# An antibody Fv against a Desulfovibrio DsrE family protein

The target is a DsrE family protein from Desulfovibrio. Its binding site combines strands, loops and helices into a nonpolar patch bordered by charged side chains.

Target sequence: MADALCLHIDANDPARLRLALKNARNYLTVVGEAPVTLLANGPAVNLFTAPNPELEAMAAELTGKGVRIELCQFALNEHKITPEQLWSCCTVVPAGMGALVEMQRKGYAYVKP

Starting Fv: VH: QVQLVQSGAEVKKPGSSVKVSCKASGGSISRHFLSWVRQAPGQGLEWMGWIISVYGITNYAQKFQGRVIITADESSNTAYMELNSLKSEDTAVYYCAKDIDLDPYSYFRVENFALGIWGQGTMVTVSS VL: DIVLTQTPLSLPVSLGDQASISCRSSQSYSNPPARKLFHWYLQKPGQSPKLLIYKASNRFSGVPDRFSGSGSGTDFTLKISRVEAEDLGVYFCSQINYNFQFTFGAGTKLELK

Folding the sequences together gives this model.
């Protein structure tokens, strides 16, 4: 099992999301199988409510390969987003910064594209 | 192998408060969901709230919002549930319960949130 | 909020019978699917509740294989292939939502005829 990877985005910028998804895909292409999580907090949570067929398809491909896409509940609340508004591949964590700390404690490498 | 041991039974008057303790051994509880669940005599289970004490994050059931305070003391590995403005319908057994770790790479994920370890329960009786 | 409806509320049996308990959720989820948020507990007389089945179909440690759970969407079932005396008690279903709120069903009392 290759080393675990955390990809962190916090800006409401589709280019950042695209890069993070490409990074996840490229990493898995190189290593085959590893725990990979994309964590979104702050304004980035808005990206996952907006229709974007290209990015939704990339996200679905990666979650089908075991990549986790996790959104900060505090950020969702701040932006008045309900889980029902999210792309179907997304899930939620209680606090994004807590999740980031826990991933590093569990040996995830941290990358912010 | 975490074990949860709760404080003893209490008898309280209406309008007062109760604070029940839940001491863990065999592992730290601070980086886990620790929940409080109650059961009135002859009734079902009612979730009251949880804490992730290392981050000071709490979440309360709407019914108890404003009356329940869940806290923890990391140095003693102990969680507390305080219920204020007690009424006769608050007579119940109060349980603490901890999530279980099923995946070495998971943490605070909604899909792994099962209550695998329970305290023995604390009977709180509210009567005049 | 999720409403869980258990049926039946009382299930009288003879030892050796097959037993089946149903739980219906007022909501369904797609990611993670509702089955991954769904758990069963057993409370024997005078004891704390104990986790029996997690994520709809996984037996918790020490649970005999005569217990099986199934279901998806809004409909979940717990089955006992041959009831033994130690299985008597109250069975509760539970589900957590994406706001990290738990809901329990009202319970099904498994008791001797």
């Amino acid at each position: 099992m290759a080393d675990a990877l955390c990809l962190h985005i916090d800006a409401n910028d589709p280019a950042r999301l695209r890069l993070a998804l490409k990074n996840a895909r490229n990493y898995l292409t190189v290593v085959g199988e590893a725990p990979v999580t994309l964590l979104a907090n702050g304004p980035a949570v808005n990206l996952f409510t907006a229709p974007n067929p290209e990015l939704e398809a990339m996200a679905a491909e990666l979650t089908g390969k075991g990549v986790r896409i996790e959104l900060c509940q505090f950020a969702l609340n701040e932006h008045k987003i309900t889980p029902e508004q999210l792309w179907s591949c997304c899930t939620v964590v209680p606090a994004g910064m807590g999740a980031l700390v826990e991933m590093q404690r569990k040996g995830y490498a941290y990358v912010k594209p | 192998q975490v074990q949860l041991v709760q404080s003893g039974a209490e008898v309280k008057k209406p309008g007062s408060s109760v604070k029940v303790s839940c001491k863990a051994s065999g592992g730290s509880i601070s980086r886990h969901f620790l929940s409080w669940v109650r059961q009135a005599p002859g009734q079902g289970l009612e979730w009251m709230g949880w804490i992730i004490s290392v981050y000071g994050i709490t979440n309360y059931a709407q019914k108890f919002q404003g009356r329940v305070i869940i806290t923890a003391d990391e140095s003693s590995n102990t969680a507390y549930m305080e219920l204020n403005s007690l009424k006769s319908e608050d007579t119940a057994v109060y349980y603490c319960a901890k999530d279980i770790d099923l995946d070495p790479y998971s943490y605070f994920r909604v899909e792994n949130f099962a209550l695998g370890i329970w305290g023995q329960g604390t009977m709180v009786t509210v009567s005049s | 909020d999720i409403v869980l409806t258990q049926t039946p509320l009382s299930l009288p049996v003879s030892l050796g019978d097959q037993a089946s308990i149903s739980c219906r959720s007022s909501q369904s989820y797609s990611n993670p699917p509702a089955r991954k948020l769904f758990h069963w507990y057993l409370q024997k007389p005078g004891q704390s509740p104990k986790l029996l089945i997690y994520k709809a179909s996984n037996r918790f440690s020490g649970v005999p294989d005569r217990f099986s759970g199934s279901g998806s969407g809004t409909d979940f079932t717990l089955k006992i292939s041959r009831v033994e005396a130690e299985d008597l008690g109250v069975y509760f279903c539970s589900q957590i939502n994406y706001n990290f709120q738990f809901t329990f069903g009202a319970g099904t009392k498994l008791e001797l005829k």

All structures and changes in binding described here come from computation, not experiment. Numbering is sequential along each chain; binder residues are marked VH or VL, and unmarked residues belong to the target. Each trial starts from the running best and is compared with it.

## CDR-H3 and the area around target Pro94

Trial 1 puts aspartate in place of VH Ser106 and threonine in place of VH Phe108; the predicted verdict is strongly detrimental. The phenylalanine packs against target Pro94 and Glu102, whereas threonine only grazes Val93 and Pro94. The aspartate's backbone hydrogen bond to Lys106 apparently cannot make up for this.

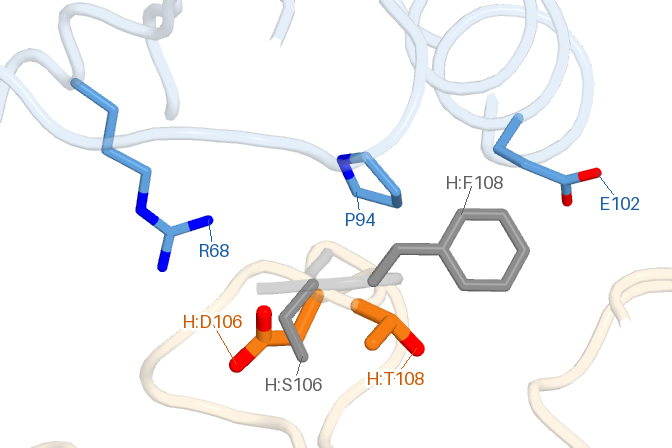
Threonine in place of VH Phe108 and aspartate in place of VH Ser106 near target Arg68, Pro94 and Glu102, with old side chains gray, new ones orange and target residues blue. The close-ups each come from a single predicted structure, whose polar contacts are dashed; the text counts only contacts that most of the models share.

In trial 2, phenylalanine in place of VH Tyr105 and serine in place of VL Phe100 render the binder less potent in the prediction. VH Phe105 preserves the tyrosine's contacts with target Ala4, Pro35 and Tyr108. The likelier cost is at VL position 100, where a ring covering Val92, Val93 and Pro94 gives way to a serine that hardly reaches Pro94.

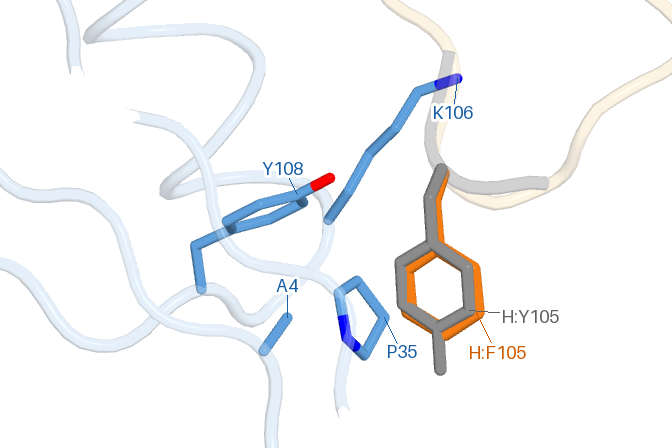
Phenylalanine in place of VH Tyr105, with target Ala4, Pro35, Lys106 and Tyr108.

## The VL loops

Trial 3 tests leucine in place of VL Tyr98 and serine in place of VL Asn99, and the expected effect on affinity is beneficial. Leucine retains the packing on target Pro83, serine lies lightly against Gln73 and Pro83, and VH Tyr107 gains contact with Val93. Smaller side chains may let the Fv settle better. Both mutations are carried forward.

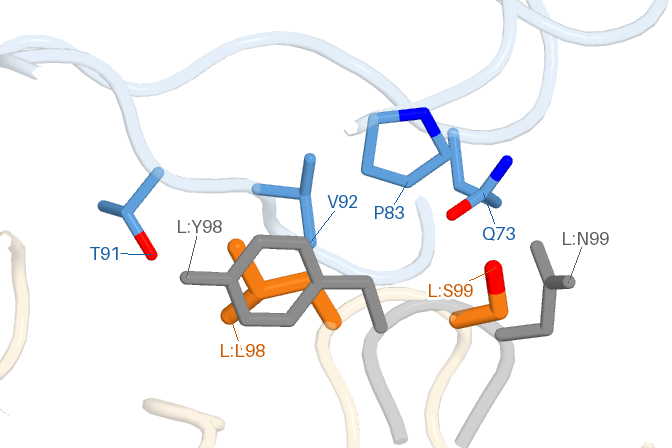
Leucine in place of VL Tyr98 and serine in place of VL Asn99, with target Gln73, Pro83, Thr91 and Val92.

After trial 4, with isoleucine in place of VL Pro33 and histidine in place of VL Phe100, the binder is predicted to gain affinity. Isoleucine packs on target Thr91, where proline has no stable contact. Histidine covers Val92 through Pro94 as phenylalanine does, but its ring nitrogens also allow a hydrogen bond to the Val92 backbone. Either could contribute, and both are kept.

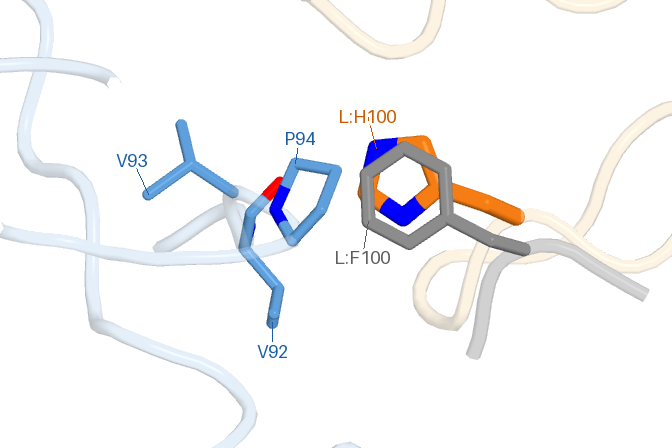
Histidine in place of VL Phe100, with target Val92, Val93 and Pro94.

## Target Glu102 and the neighbouring nonpolar patch

Trial 5 puts tyrosine in place of VH Arg31 and aspartate in place of VH Pro104; the computed result is strongly detrimental. Tyrosine still packs on target Arg105 but cannot reproduce the arginine's salt bridge to Glu102, and VH Tyr55 loses hold of that glutamate too. The aspartate, like the proline, only brushes Lys106, though removing proline may loosen the loop.

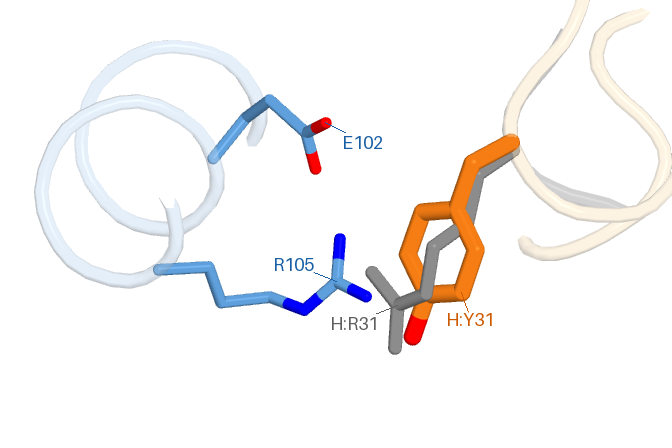
Tyrosine in place of VH Arg31, with target Glu102 and Arg105.

In trial 6, valine in place of VH Phe33 and leucine in place of VL His100 lower the modelled potency. Valine gives up the phenylalanine's contact with target Pro94. Leucine packs on Val92 and Pro94 but loses Val93, and its hydrocarbon side chain cannot hydrogen-bond to the Val92 backbone. The two costs cannot be separated here.

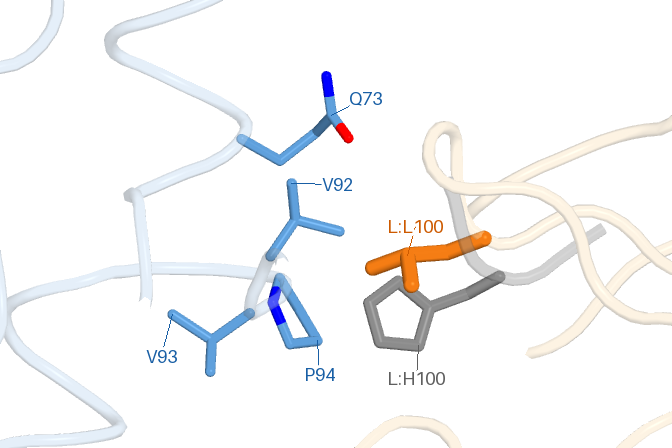
Leucine in place of VL His100, with target Gln73, Val92, Val93 and Pro94.

Trial 7 tests tyrosine in place of VH Phe108 and asparagine in place of VL Ser30, with a detrimental effect on predicted affinity. Tyrosine keeps the ring's packing, adds target Gly98 and hydrogen-bonds to the backbone of Ala95 and Ala99, while asparagine loses only a faint contact with Ser88. The contacts do not explain this outcome.

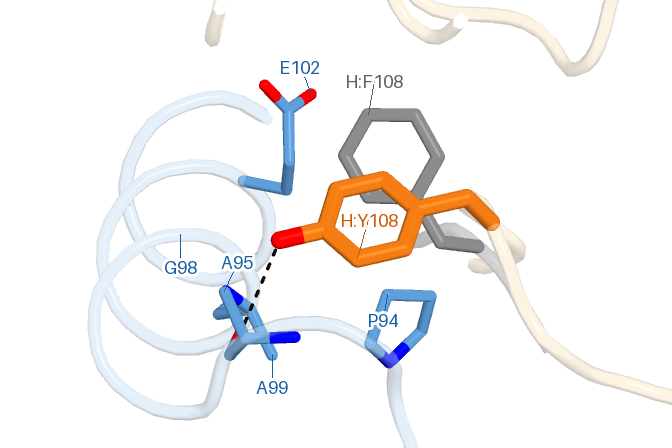
Tyrosine in place of VH Phe108, with target Pro94, Ala95, Gly98, Ala99 and Glu102.

After trial 8, with phenylalanine in place of VH Tyr55 and aspartate in place of VL Ser30, affinity is expected to be about level with the running best. The ring still rests on target Gly98 and Glu102 but lacks the hydroxyl that bonds to the glutamate. Aspartate gains packing and a backbone hydrogen bond at Ser88, so the changes may cancel. Neither is retained.

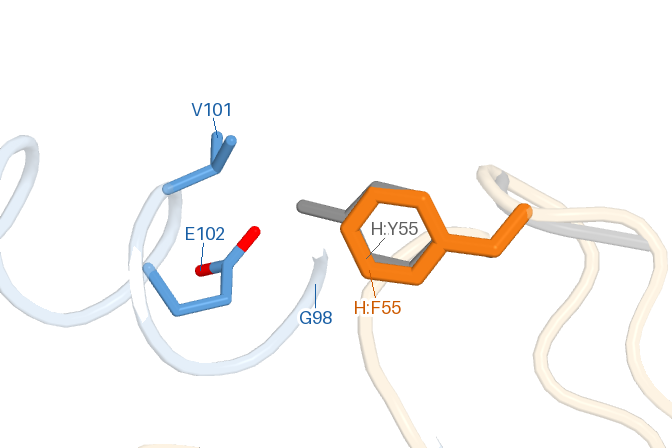
Phenylalanine in place of VH Tyr55, with target Gly98, Val101 and Glu102.

## Along CDR-H3

Trial 9 puts asparagine in place of VH Tyr105 and arginine in place of VH Ser106; the predicted verdict is heavily unfavorable. Asparagine keeps only target Pro35, giving up the tyrosine's contacts with Ala4 and Tyr108. Arginine loses the backbone hydrogen bond that serine makes to Lys106 in the running best, and its positive charge may suit that lysine poorly.

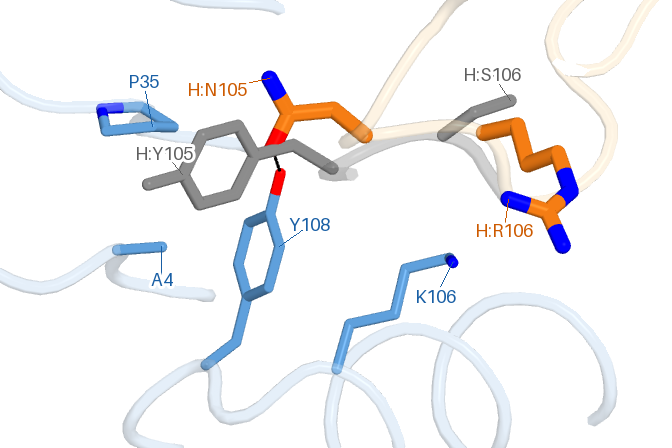
Asparagine in place of VH Tyr105 and arginine in place of VH Ser106, with target Ala4, Pro35, Lys106 and Tyr108.

In trial 10, arginine in place of VH Ser106 and phenylalanine in place of VH Tyr107 render the binder far less potent in the model. The bond to target Lys106 again disappears. Without the hydroxyl that bonds to Thr37 and Glu70, the ring leaves those residues, Val93 and Ala99 and shifts toward Lys106 and Tyr108. The hydroxyl appears to anchor the ring in its site.

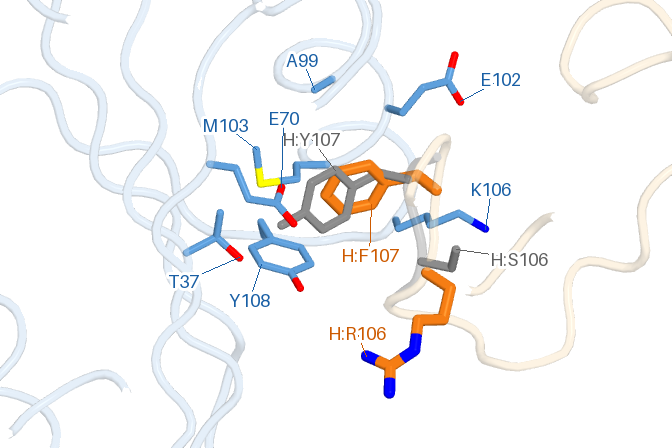
Phenylalanine in place of VH Tyr107 and arginine in place of VH Ser106, with target Thr37, Glu70, Ala99, Glu102, Met103, Lys106 and Tyr108.

Trial 11 tests glutamine in place of VH Phe108 and tyrosine in place of VH Glu111, and the expected effect on affinity is severely detrimental. The mutations remove both the ring on target Pro94 and Glu102 and the charge that pairs with Arg68. The variant cannot be placed reliably on the target, so its new contacts are unknown.

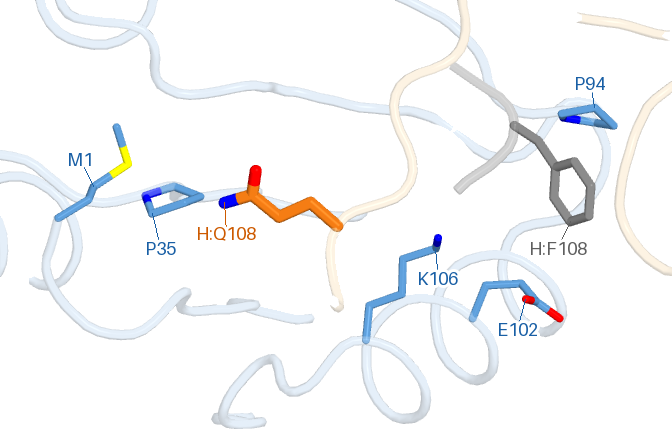
Glutamine in place of VH Phe108, with the variant overlaid on the earlier design's pose near target Pro35, Pro94, Glu102 and Lys106.

## The surrounding loops and CDR-H3

After trial 12, with threonine in place of VH Phe33 and valine in place of VL Ala56, the binder shows a computed gain in affinity. Neither new residue touches the target consistently, and the phenylalanine's contact with target Pro94 is lost. Elsewhere, VH Tyr55 picks up Val101 and VL Ile33 picks up Arg68, suggesting an indirect benefit. Both mutations are carried forward. That the ring is dispensable here also makes VL Leu100 the likelier problem in trial 6.

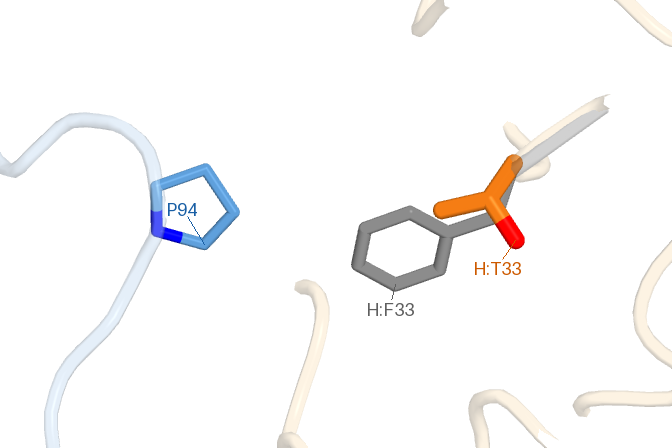
Threonine in place of VH Phe33, with target Pro94.

Trial 13 puts arginine in place of VH Ser106 and tryptophan in place of VL Ser99; the predicted result is detrimental. Tryptophan trades the serine's hydrogen bond to target Gln73 for one to Asn77 and packs broadly, including on Leu76, Pro83 and Leu86. However, arginine again loses the bond to Lys106, and other contacts in CDR-H3 and CDR-L1 lapse. The arginine could be masking any benefit from tryptophan.

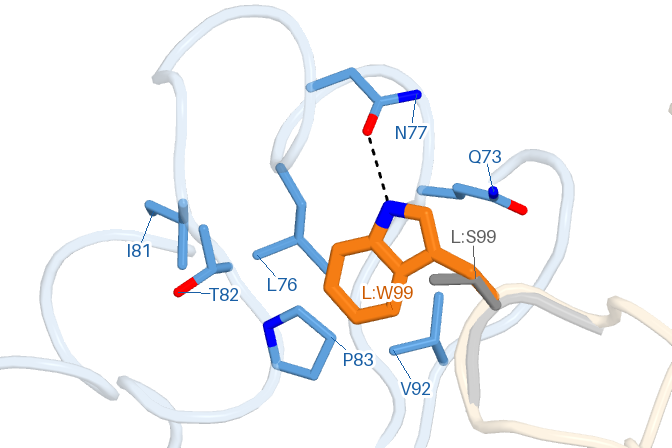
Tryptophan in place of VL Ser99, with target Gln73, Leu76, Asn77, Pro83 and Val92.

In trial 14, tyrosine in place of VH Ile57 and arginine in place of VH Tyr107 reduce the predicted potency. The new tyrosine keeps target Ala95 and adds Phe74. Arginine, the more probable cause, abandons the old tyrosine's hydrogen bonds to Thr37 and Glu70 and its nonpolar packing, lying instead on Glu102 near the like charge of Lys106.

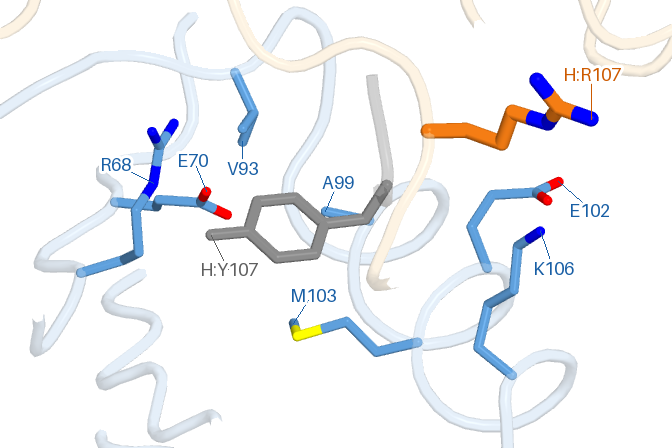
Arginine in place of VH Tyr107, with target Glu70, Val93, Ala99, Glu102, Met103 and Lys106.

Trial 15 tests leucine in place of VH Arg31 and tyrosine in place of VL Ser99, with a detrimental effect on modelled affinity. Leucine touches target Glu102 but cannot form the salt bridge, and VH Tyr55 disengages from that glutamate, as in trial 5. The new tyrosine exchanges the bond to Gln73 for one to Glu84 and packs on Pro83. The recurring disruption suggests that VH Arg31 helps organize the contacts around Glu102.

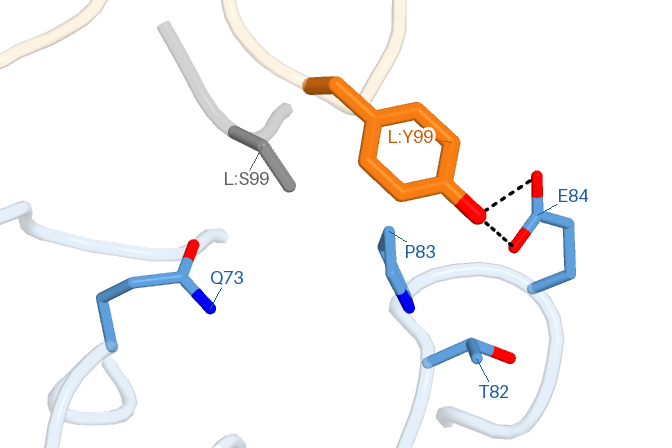
Tyrosine in place of VL Ser99, with target Gln73, Thr82, Pro83 and Glu84.

After trial 16, with valine in place of VH Ile52 and threonine in place of VH Pro104, the binder is expected to lose affinity. The shorter valine no longer packs on target Pro94. Threonine skims Lys106 as proline does, but VH Tyr107 and VH Arg109 lose contacts, perhaps because proline helps hold CDR-H3 in shape.

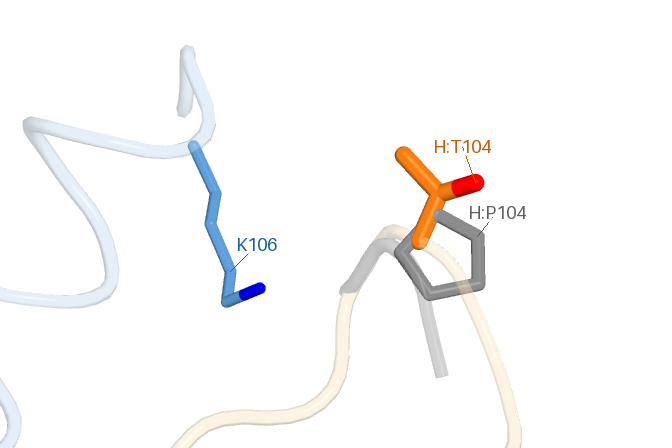
Threonine in place of VH Pro104, with target Lys106.

## The assembled interface

The best design comes from trial 12 and combines VH Thr33 with VL Ile33, Val56, Leu98, Ser99 and His100. It is predicted to bind far better than the starting Fv, with a confidently modelled interface.

Final Fv: VH: QVQLVQSGAEVKKPGSSVKVSCKASGGSISRHTLSWVRQAPGQGLEWMGWIISVYGITNYAQKFQGRVIITADESSNTAYMELNSLKSEDTAVYYCAKDIDLDPYSYFRVENFALGIWGQGTMVTVSS VL: DIVLTQTPLSLPVSLGDQASISCRSSQSYSNPIARKLFHWYLQKPGQSPKLLIYKVSNRFSGVPDRFSGSGSGTDFTLKISRVEAEDLGVYFCSQINLSHQFTFGAGTKLELK

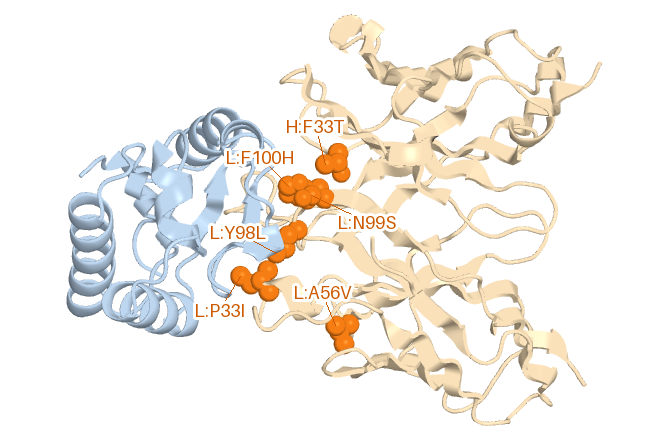
The final complex, with the target pale blue, the binder pale orange and side chains that differ from the start as orange spheres.

Because the mutations come in pairs, preferences at single positions are inferences. The predictions favor a CDR-H3 with an aromatic ring at VH 105 against target Ala4, Pro35 and Tyr108, tyrosine at VH 107 bonding to Thr37 and Glu70, and phenylalanine at VH 108 on Pro94 and Glu102. They also favor complementary charges, with VH Arg31 facing Glu102 and VH Glu111 facing Arg68, supported by a ring at VH 55 and isoleucine at VH 52.

In VL, the favored side chains are histidine at 100, which both packs and bonds along the target strand, aliphatic residues at 33 and 98 against Thr91 and Pro83, and serine at 99 beside Gln73. The predictions argue against shrinking the CDR-H3 rings, removing either salt bridge, replacing VH Pro104 or VH Ser106, placing arginine near target Lys106, and assuming that added contacts alone improve a design.